A binder for this MPN domain-containing protein from Qipengyuania vulgaris faces a chemically mixed site. The target's nonpolar V51, V52, L55, L84, L89, P92 and L93 lie among charged residues, including R48, R85, R87, D88 and D94. The problem is to cover the hydrophobic surface while leaving the charges in contact with water or a suitable partner.

Target sequence: MALSNIVDALAANSLEHLVAVYSDEYGRRLACEVVAHGQANHVSTSARHLVVRCLSFDAKGLTLLHNHPSGHAEPSSSDIRQTLRLRDLLAPLDIRLMDHLIVGRDALFSLRSGRVI

Starting sequence of the 75-residue minibinder: RRRRFAELFLSIRDPDSFFDLLERAADEAERNGGRYSRRAVARWAERNDLDPEDVLDFTAAFLRGSEAARAFLER

Structure prediction before any mutation:
């Protein structure tokens, strides 16, 4: 499933979901899964699970997506801190956090770039 | 090195305590020109039945990324 399809599904959802996309060193998708739902600020509580899954797939890349039920795409300060913490944790494991995308109703915010895309 | 670090991380029973250790080391290094208490890290490792050299090596690798993290996002 293309990334745009995941974005569309999240934008339409009334509940908060965290989705992980696992990729190889060439950026090819290895797997995609819902990691958490109905929970606020769940990146740090999912970090162990995400590492286990990355290693299970022999992933070299990880992309995170989640929606805000409010429809606003701007990240919270907690979203930012947890994302940076996860990126730095993954680096010693030779896993690159490709991006964390915040999906709003009419906007998509990329934490990698720091702006709406 | 990836395998060694992965085995270390997966053997940690209290990941939140480990994250707190790493964050404290990063804050200390930022204030002190890259220096942090290696003794404190080694003691944490011993309390958690982990090889202190493995935890120290992981911590050093983690800290290499912390400088880049501030440049990652415009604020």
């Amino acid at each position: 499933m293309a990334l745009s399809n995941i974005v569309d599904a999240l934008a339409a959802n009334s509940l908060e979901h965290l989705v992980a996309v696992y990729s190889d060193e060439y950026g090819r998708r290895l797997a995609c899964e819902v990691v958490a739902h109905g929970q606020a600020n769940h990146v740090s509580t999912s970090a162990r699970h995400l590492v286990v899954r990355c290693l299970s797939f022999d992933a070299k890349g990880l992309t995170l997506l989640h929606n805000h039920p409010s429809g606003h795409a701007e990240p919270s300060s907690s979203d930012i801190r947890q994302t940076l913490r996860l990126r730095d944790l993954l680096a010693p494991l030779d896993i690159r956090l490709m991006d964390h995308l915040i999906v709003g109703r009419d906007a998509l915010f990329s934490l990698r770039s720091g702006r709406v895309i | 090195r990836r395998r060694r670090f992965a085995e270390l991380f997966l053997s940690i029973r209290d990941p939140d305590s480990f994250f707190d250790l790493l964050e404290r080391a990063a804050d200390e290094a930022e204030r002190n020109g890259g220096r942090y208490s290696r003794r404190a890290v080694a003691r944490w490792a011993e309390r958690n039945d982990l090889d202190p050299e493995d935890v120290l090596d992981f911590t050093a690798a983690f800290l290499r990324g912390s400088e880049a993290a501030r440049a990652f996002l415009e604020r």

All structures and binding outcomes here are computed, with no experimental measurements behind them. Each variant is built on and compared with the best design so far, called the reference. Substitutions and numbered helices belong to the binder.

G65A is classified as affinity-enhancing in the prediction. The starting design cannot be placed reliably on the target, whereas this variant settles with A65, in helix 4, grazing target D88 and A91. Alanine favors a helix more than glycine does, so a steadier helix 4 may matter more than these light contacts. G65A becomes the reference.

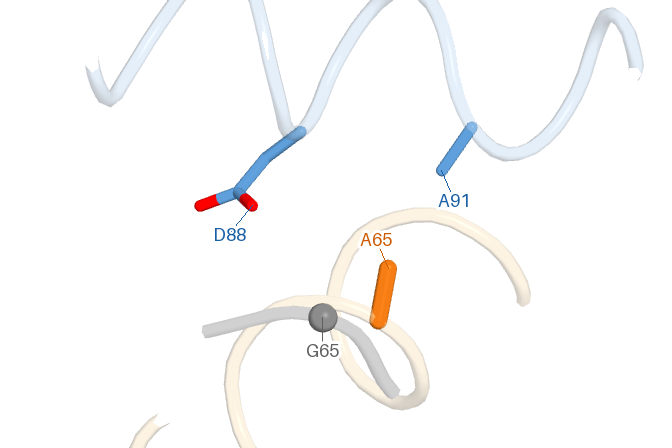
G65A near target D88 and A91, with the old side chain in gray, the new one in orange and target residues in blue. Only one of the repeated predictions is pictured each time, with dashes for its possible hydrogen bonds; the text counts only contacts that most of the models share.

For F19I/A61W, the computed binding verdict is strongly unfavorable. In the reference, F19 in helix 2 rests against target A47 and L89, and A61 in helix 4 meets target P92. The variant has no dependable binding position. Tryptophan may be too bulky for the space beside the proline, although the loss of the F19 ring could also contribute. Neither substitution is kept.

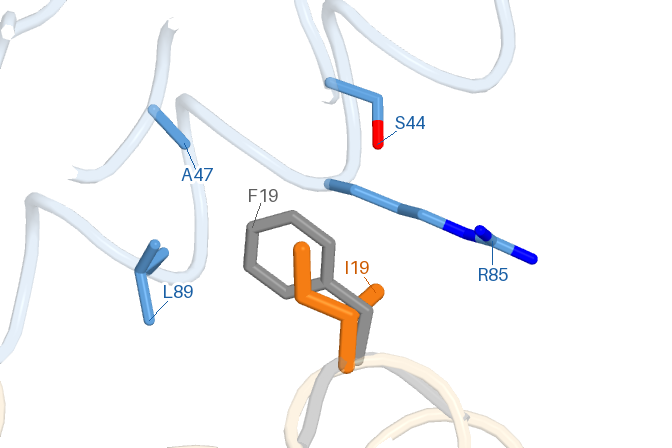
F19I, superimposed on the earlier pose, with target S44, A47, R85 and L89.

With F9Y/I12T/D14Y present, the binder's hold is predicted to loosen greatly. F9 in helix 1 had covered target R48, V51 and L89, while in the following loop I12 brushed target R48 and D14 had no lasting partner. The placement again becomes uncertain. Burying a tyrosine hydroxyl against nonpolar residues is one plausible cost, but the substitutions cannot be separated, and all are discarded.

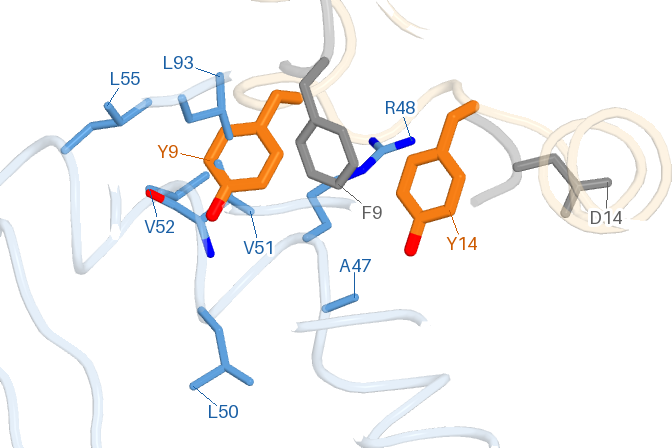
F9Y and D14Y, superimposed on the earlier pose, with target residues including R48, V51, V52 and L55.

Variant A69E is predicted to be affinity-enhancing. A69 in helix 4 only skims target R87, whereas E69 lies against it and makes a backbone hydrogen bond with it. Elsewhere, binder F9 gains a backbone hydrogen bond to target R48, and binder L73 reaches target L84. A polar side chain plausibly suits this charged edge, though no salt bridge appears. A69E is carried forward.

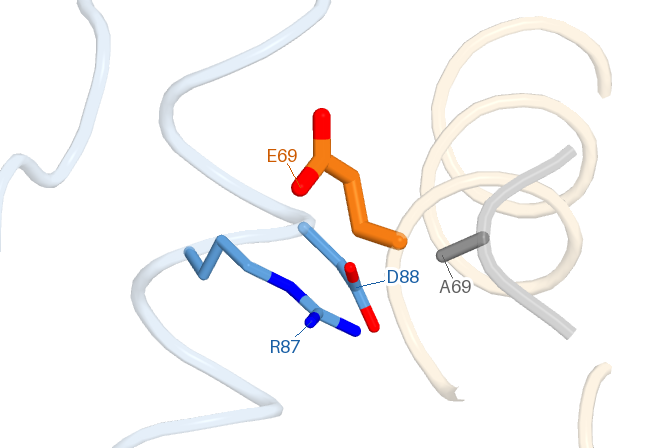
A69E beside target R87 and D88.

A65G/E67S is classed as reducing the computed affinity. G65 retains a faint contact with target D88 but loses A91, and position 67, also in helix 4, stays off the target with either residue. Binder R2 leaves target D94, while binder L10 picks up target V52 and binder F72 reaches target L97 and L111. The loss despite these new contacts agrees with the earlier benefit of A65, though E67S may share in it. The reference stands.

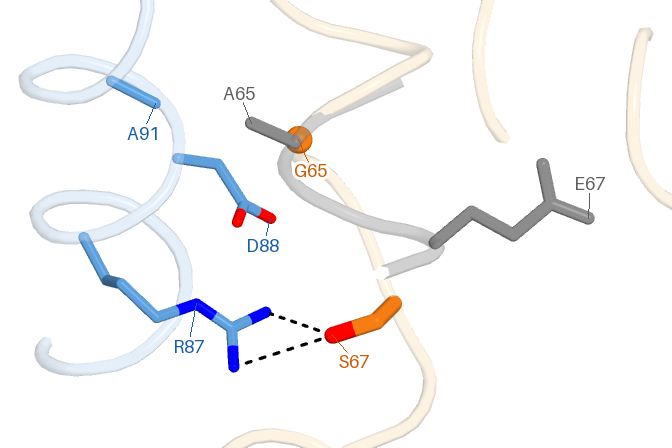
A65G and E67S with target R87, D88 and A91.

For F5L/P15Y, the predicted verdict is favorable. The partners stay the same: position 5 in helix 1 lies against target P92, and position 15 in helix 2 against target R48. Binder F58 gains target L93, while binder F9 loses its packing and hydrogen bond with target R48. The smaller leucine may let F58 settle, and a tyrosine ring suits the flat end of an arginine, but neither effect is isolated. Both substitutions enter the reference.

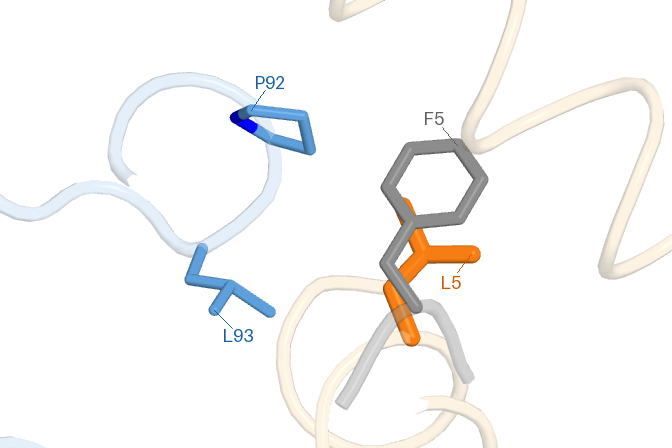
F5L beside target P92 and L93.

Once A61M is present, the modelled hold loosens greatly. Methionine touches target P92 just as alanine does, but farther along helix 4, L73 loses target L84. The longer side chain probably wedges the helix away from the surface. Together with the variant containing A61W, this suggests little spare room at position 61, and alanine stays.

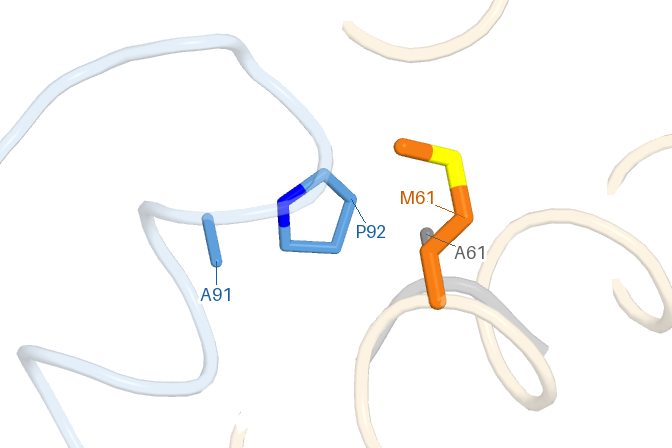
A61M beside target A91 and P92.

Variant E69Q is predicted to be affinity-lowering. Glutamine still lies against target R87, and another hydrogen bond to that residue replaces the backbone one. Removing a negative charge near arginine may cost some attraction, but such similar contacts do not settle the cause. E69 is retained.

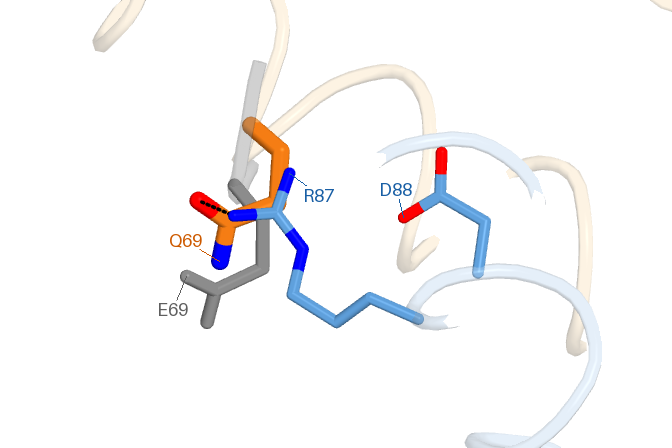
E69Q beside target R87 and D88.

R2K/E69I/L73I is classified as sharply reducing the predicted affinity. R2 in helix 1 had contacted target L93 and formed a salt bridge with target D94, despite the like charge of target K60 nearby. K2 keeps only packing with D94. I69 touches target R87 without hydrogen bonding, and I73 adds target I80 to its contact with L84. Lost polar interactions may contribute, as may two β-branched residues that suit helix 4 less well. None is adopted.

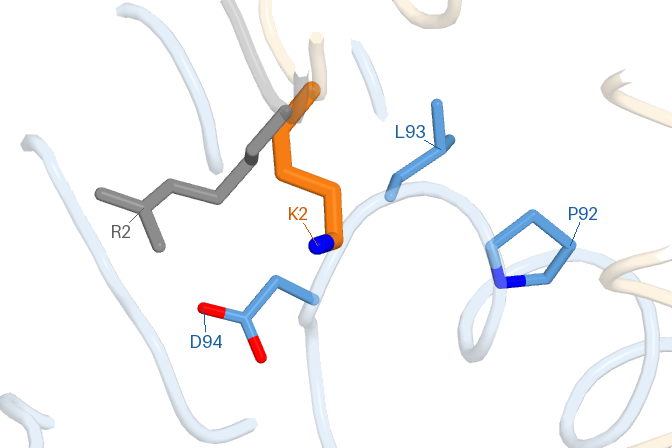
R2K with target P92, L93 and D94.

The computed verdict on L63V is favorable. Neither leucine nor valine at this helix 4 position makes a persistent contact with the target, and binder E69 actually draws back from target R87. The contacts do not explain the gain, which may arise within the binder's own fold. L63V joins the reference.

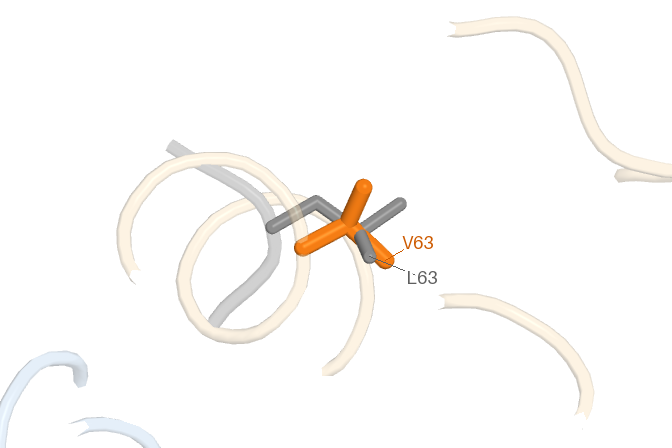
L63V, with no target residue close enough to be drawn.

With E69S in place, the binder's grip is expected to stay about the same. E69 now only grazes target R87, and serine restores a backbone hydrogen bond to it. Binder F72 gains target L84, while binder F19 loses target R48. These changes may offset one another, and a charge at position 69 appears dispensable in this background. The reference keeps E69.

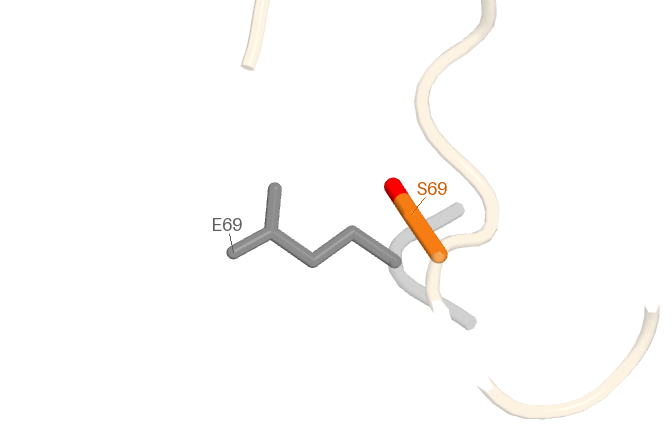
E69S, with no target residue near enough to be shown.

Variant F19E/E23D/E69S is predicted to enhance affinity. F19 had rested on target R48 and L89, and E23, a turn farther along helix 2, had lain against target R85. Now E19 and D23 both form salt bridges with R85. S69 contacts target L84 and hydrogen-bonds to target R87 and D88. Binder I12 also gains a backbone hydrogen bond to target R48, and binder F72 meets target L84. Since E69S alone was neutral, the pairing of acids with R85 is the likelier source of the gain, although the substitutions may cooperate. All three are carried forward.

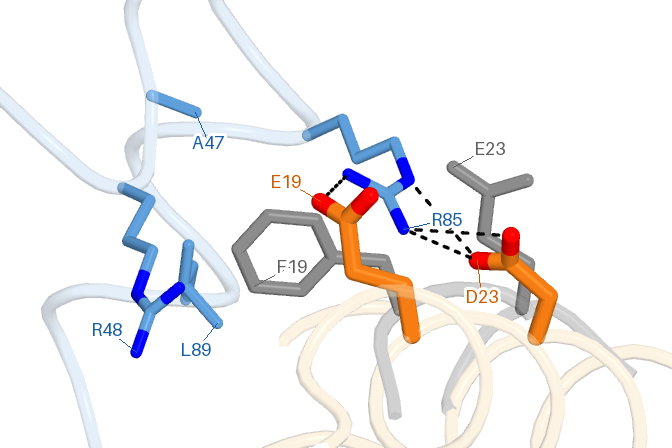
F19E and E23D with target A47, R48, R85 and L89.

L5F/L10H is classed as affinity-reducing in the model. Position 5 keeps its contact with target P92. L10 in helix 1 had covered target V52 and L55, but histidine only brushes L55. Binder F9 loses target R48, while binder R2 gains target I95. A polar imidazole is probably a poor match for this aliphatic patch, though the return to F5 may also count. Both leucines stay.

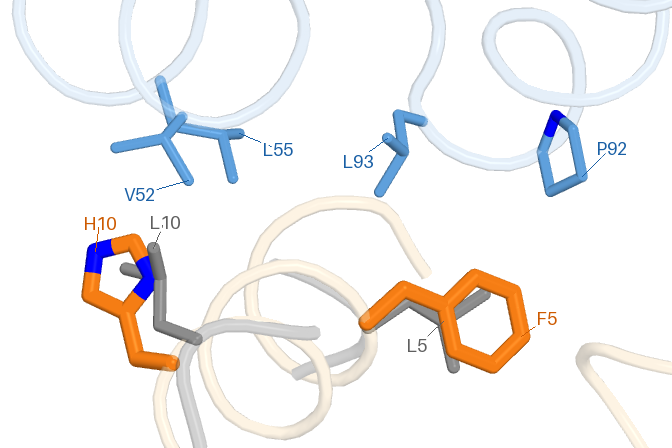
L5F and L10H with target V52, L55, P92 and L93.

For D23E, the predicted binding verdict is neutral. The salt bridge from D23 to target R85 gives way to a marginal contact from the longer glutamate. That bridge thus seems dispensable, perhaps because binder E19 is available to pair with the same arginine. D23 remains.

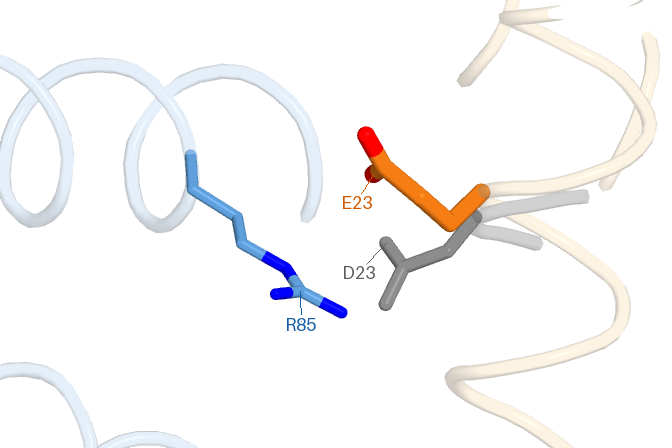
D23E beside target R85.

With R2Y present, the computed hold is essentially unchanged. In this reference, R2 forms a salt bridge with target D58, hydrogen-bonds to the backbone of target A59 and L93, and lies against target L93 and K60. Tyrosine keeps only the K60 contact. Relief of repulsion from that lysine may offset the lost bonds, or those bonds may be worth little so near the chain's end. R2 is kept.

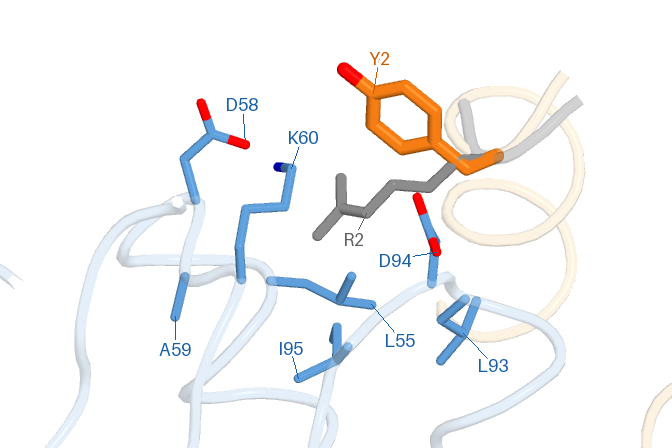
R2Y with target residues including D58, A59, K60 and L93.

Variant F72L is predicted to be affinity-preserving. F72, late in helix 4, rests on target L84, whereas leucine leaves it and only skims target R87. The ring appears to add little, possibly because binder S69 and L73 also cover L84 in the reference. The substitution is not adopted.

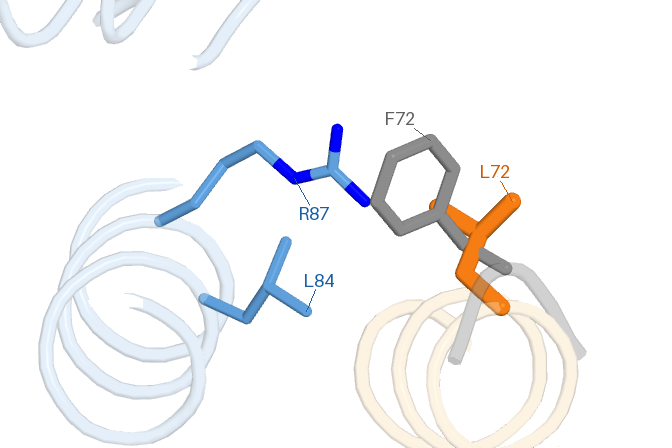
F72L with target L84 and R87.

L5K is classified as neutral for predicted affinity. Lysine lies against target P92 as leucine does. Its methylene groups can presumably supply the contact while the charged tip stays in water, which suggests a partly exposed position. The reference is unchanged.

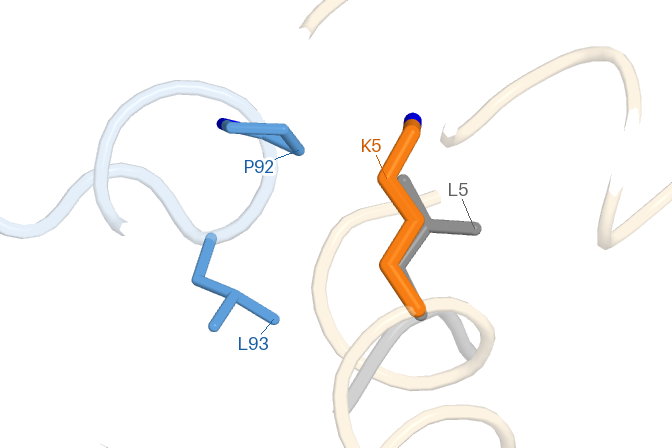
L5K beside target P92 and L93.

For R2K/L5N/F72Y, the computed verdict is neutral. K2 trades the arginine's contacts with target D58, A59, K60 and L93 for a salt bridge with target D94. N5 stays against target P92 and adds a hydrogen bond to its backbone, while Y72 keeps the contact with target L84. The result agrees with the tolerance each position showed separately, and the reference stands.

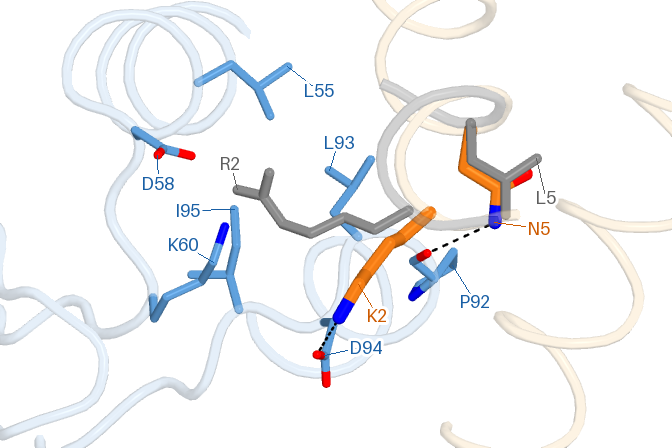
R2K and L5N with target residues including D58, K60, P92 and D94.

The best design overall is the reference established by F19E/E23D/E69S. It differs from the start by F5L/P15Y/F19E/E23D/L63V/G65A/A69S, has a confidently modelled interface, and is predicted to bind far better.

Final sequence: RRRRLAELFLSIRDYDSFEDLLDRAADEAERNGGRYSRRAVARWAERNDLDPEDVLDFTAAFVRASEASRAFLER

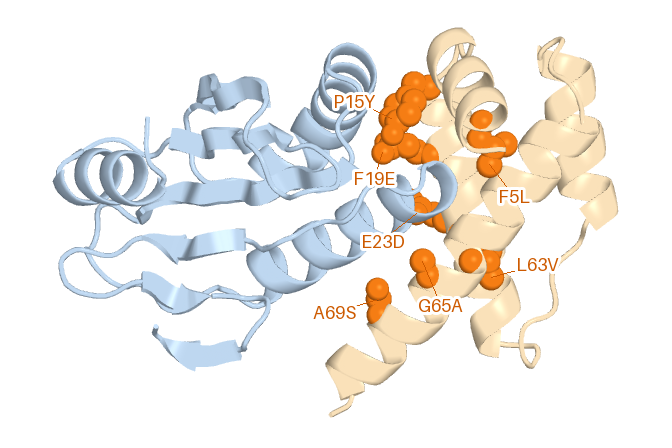
The final complex, with the target in pale blue, the binder in pale orange and side chains that differ from the start as orange spheres.

For this target, the predictions favor a nonpolar center with polar partners at its edges. Binder A6, F9 and L10 cover target V51, V52 and L55, while binder F58 and F62 cover target L89 and its neighbors, and L73 meets target L84. Of these, A6, F58 and F62 were never varied, and the others changed only in combinations. Helix 4 does best with alanine at 61 and 65, close to target P92 and D88, and with valine over leucine at 63, away from the interface.

At the edges, the favored design sets Y15 against target R48, acids at 19 and 23 toward target R85, and a small hydrogen-bonding serine at 69 beside target R87 and D88. Binder positions 2, 5 and 72 accept varied side chains, and either acid serves at 23. The clearest thing to avoid is bulk at 61. With less certainty, the predictions also disfavor glycine at 65, polar groups at 9 and 10, and glutamine or isoleucine in place of glutamate at 69.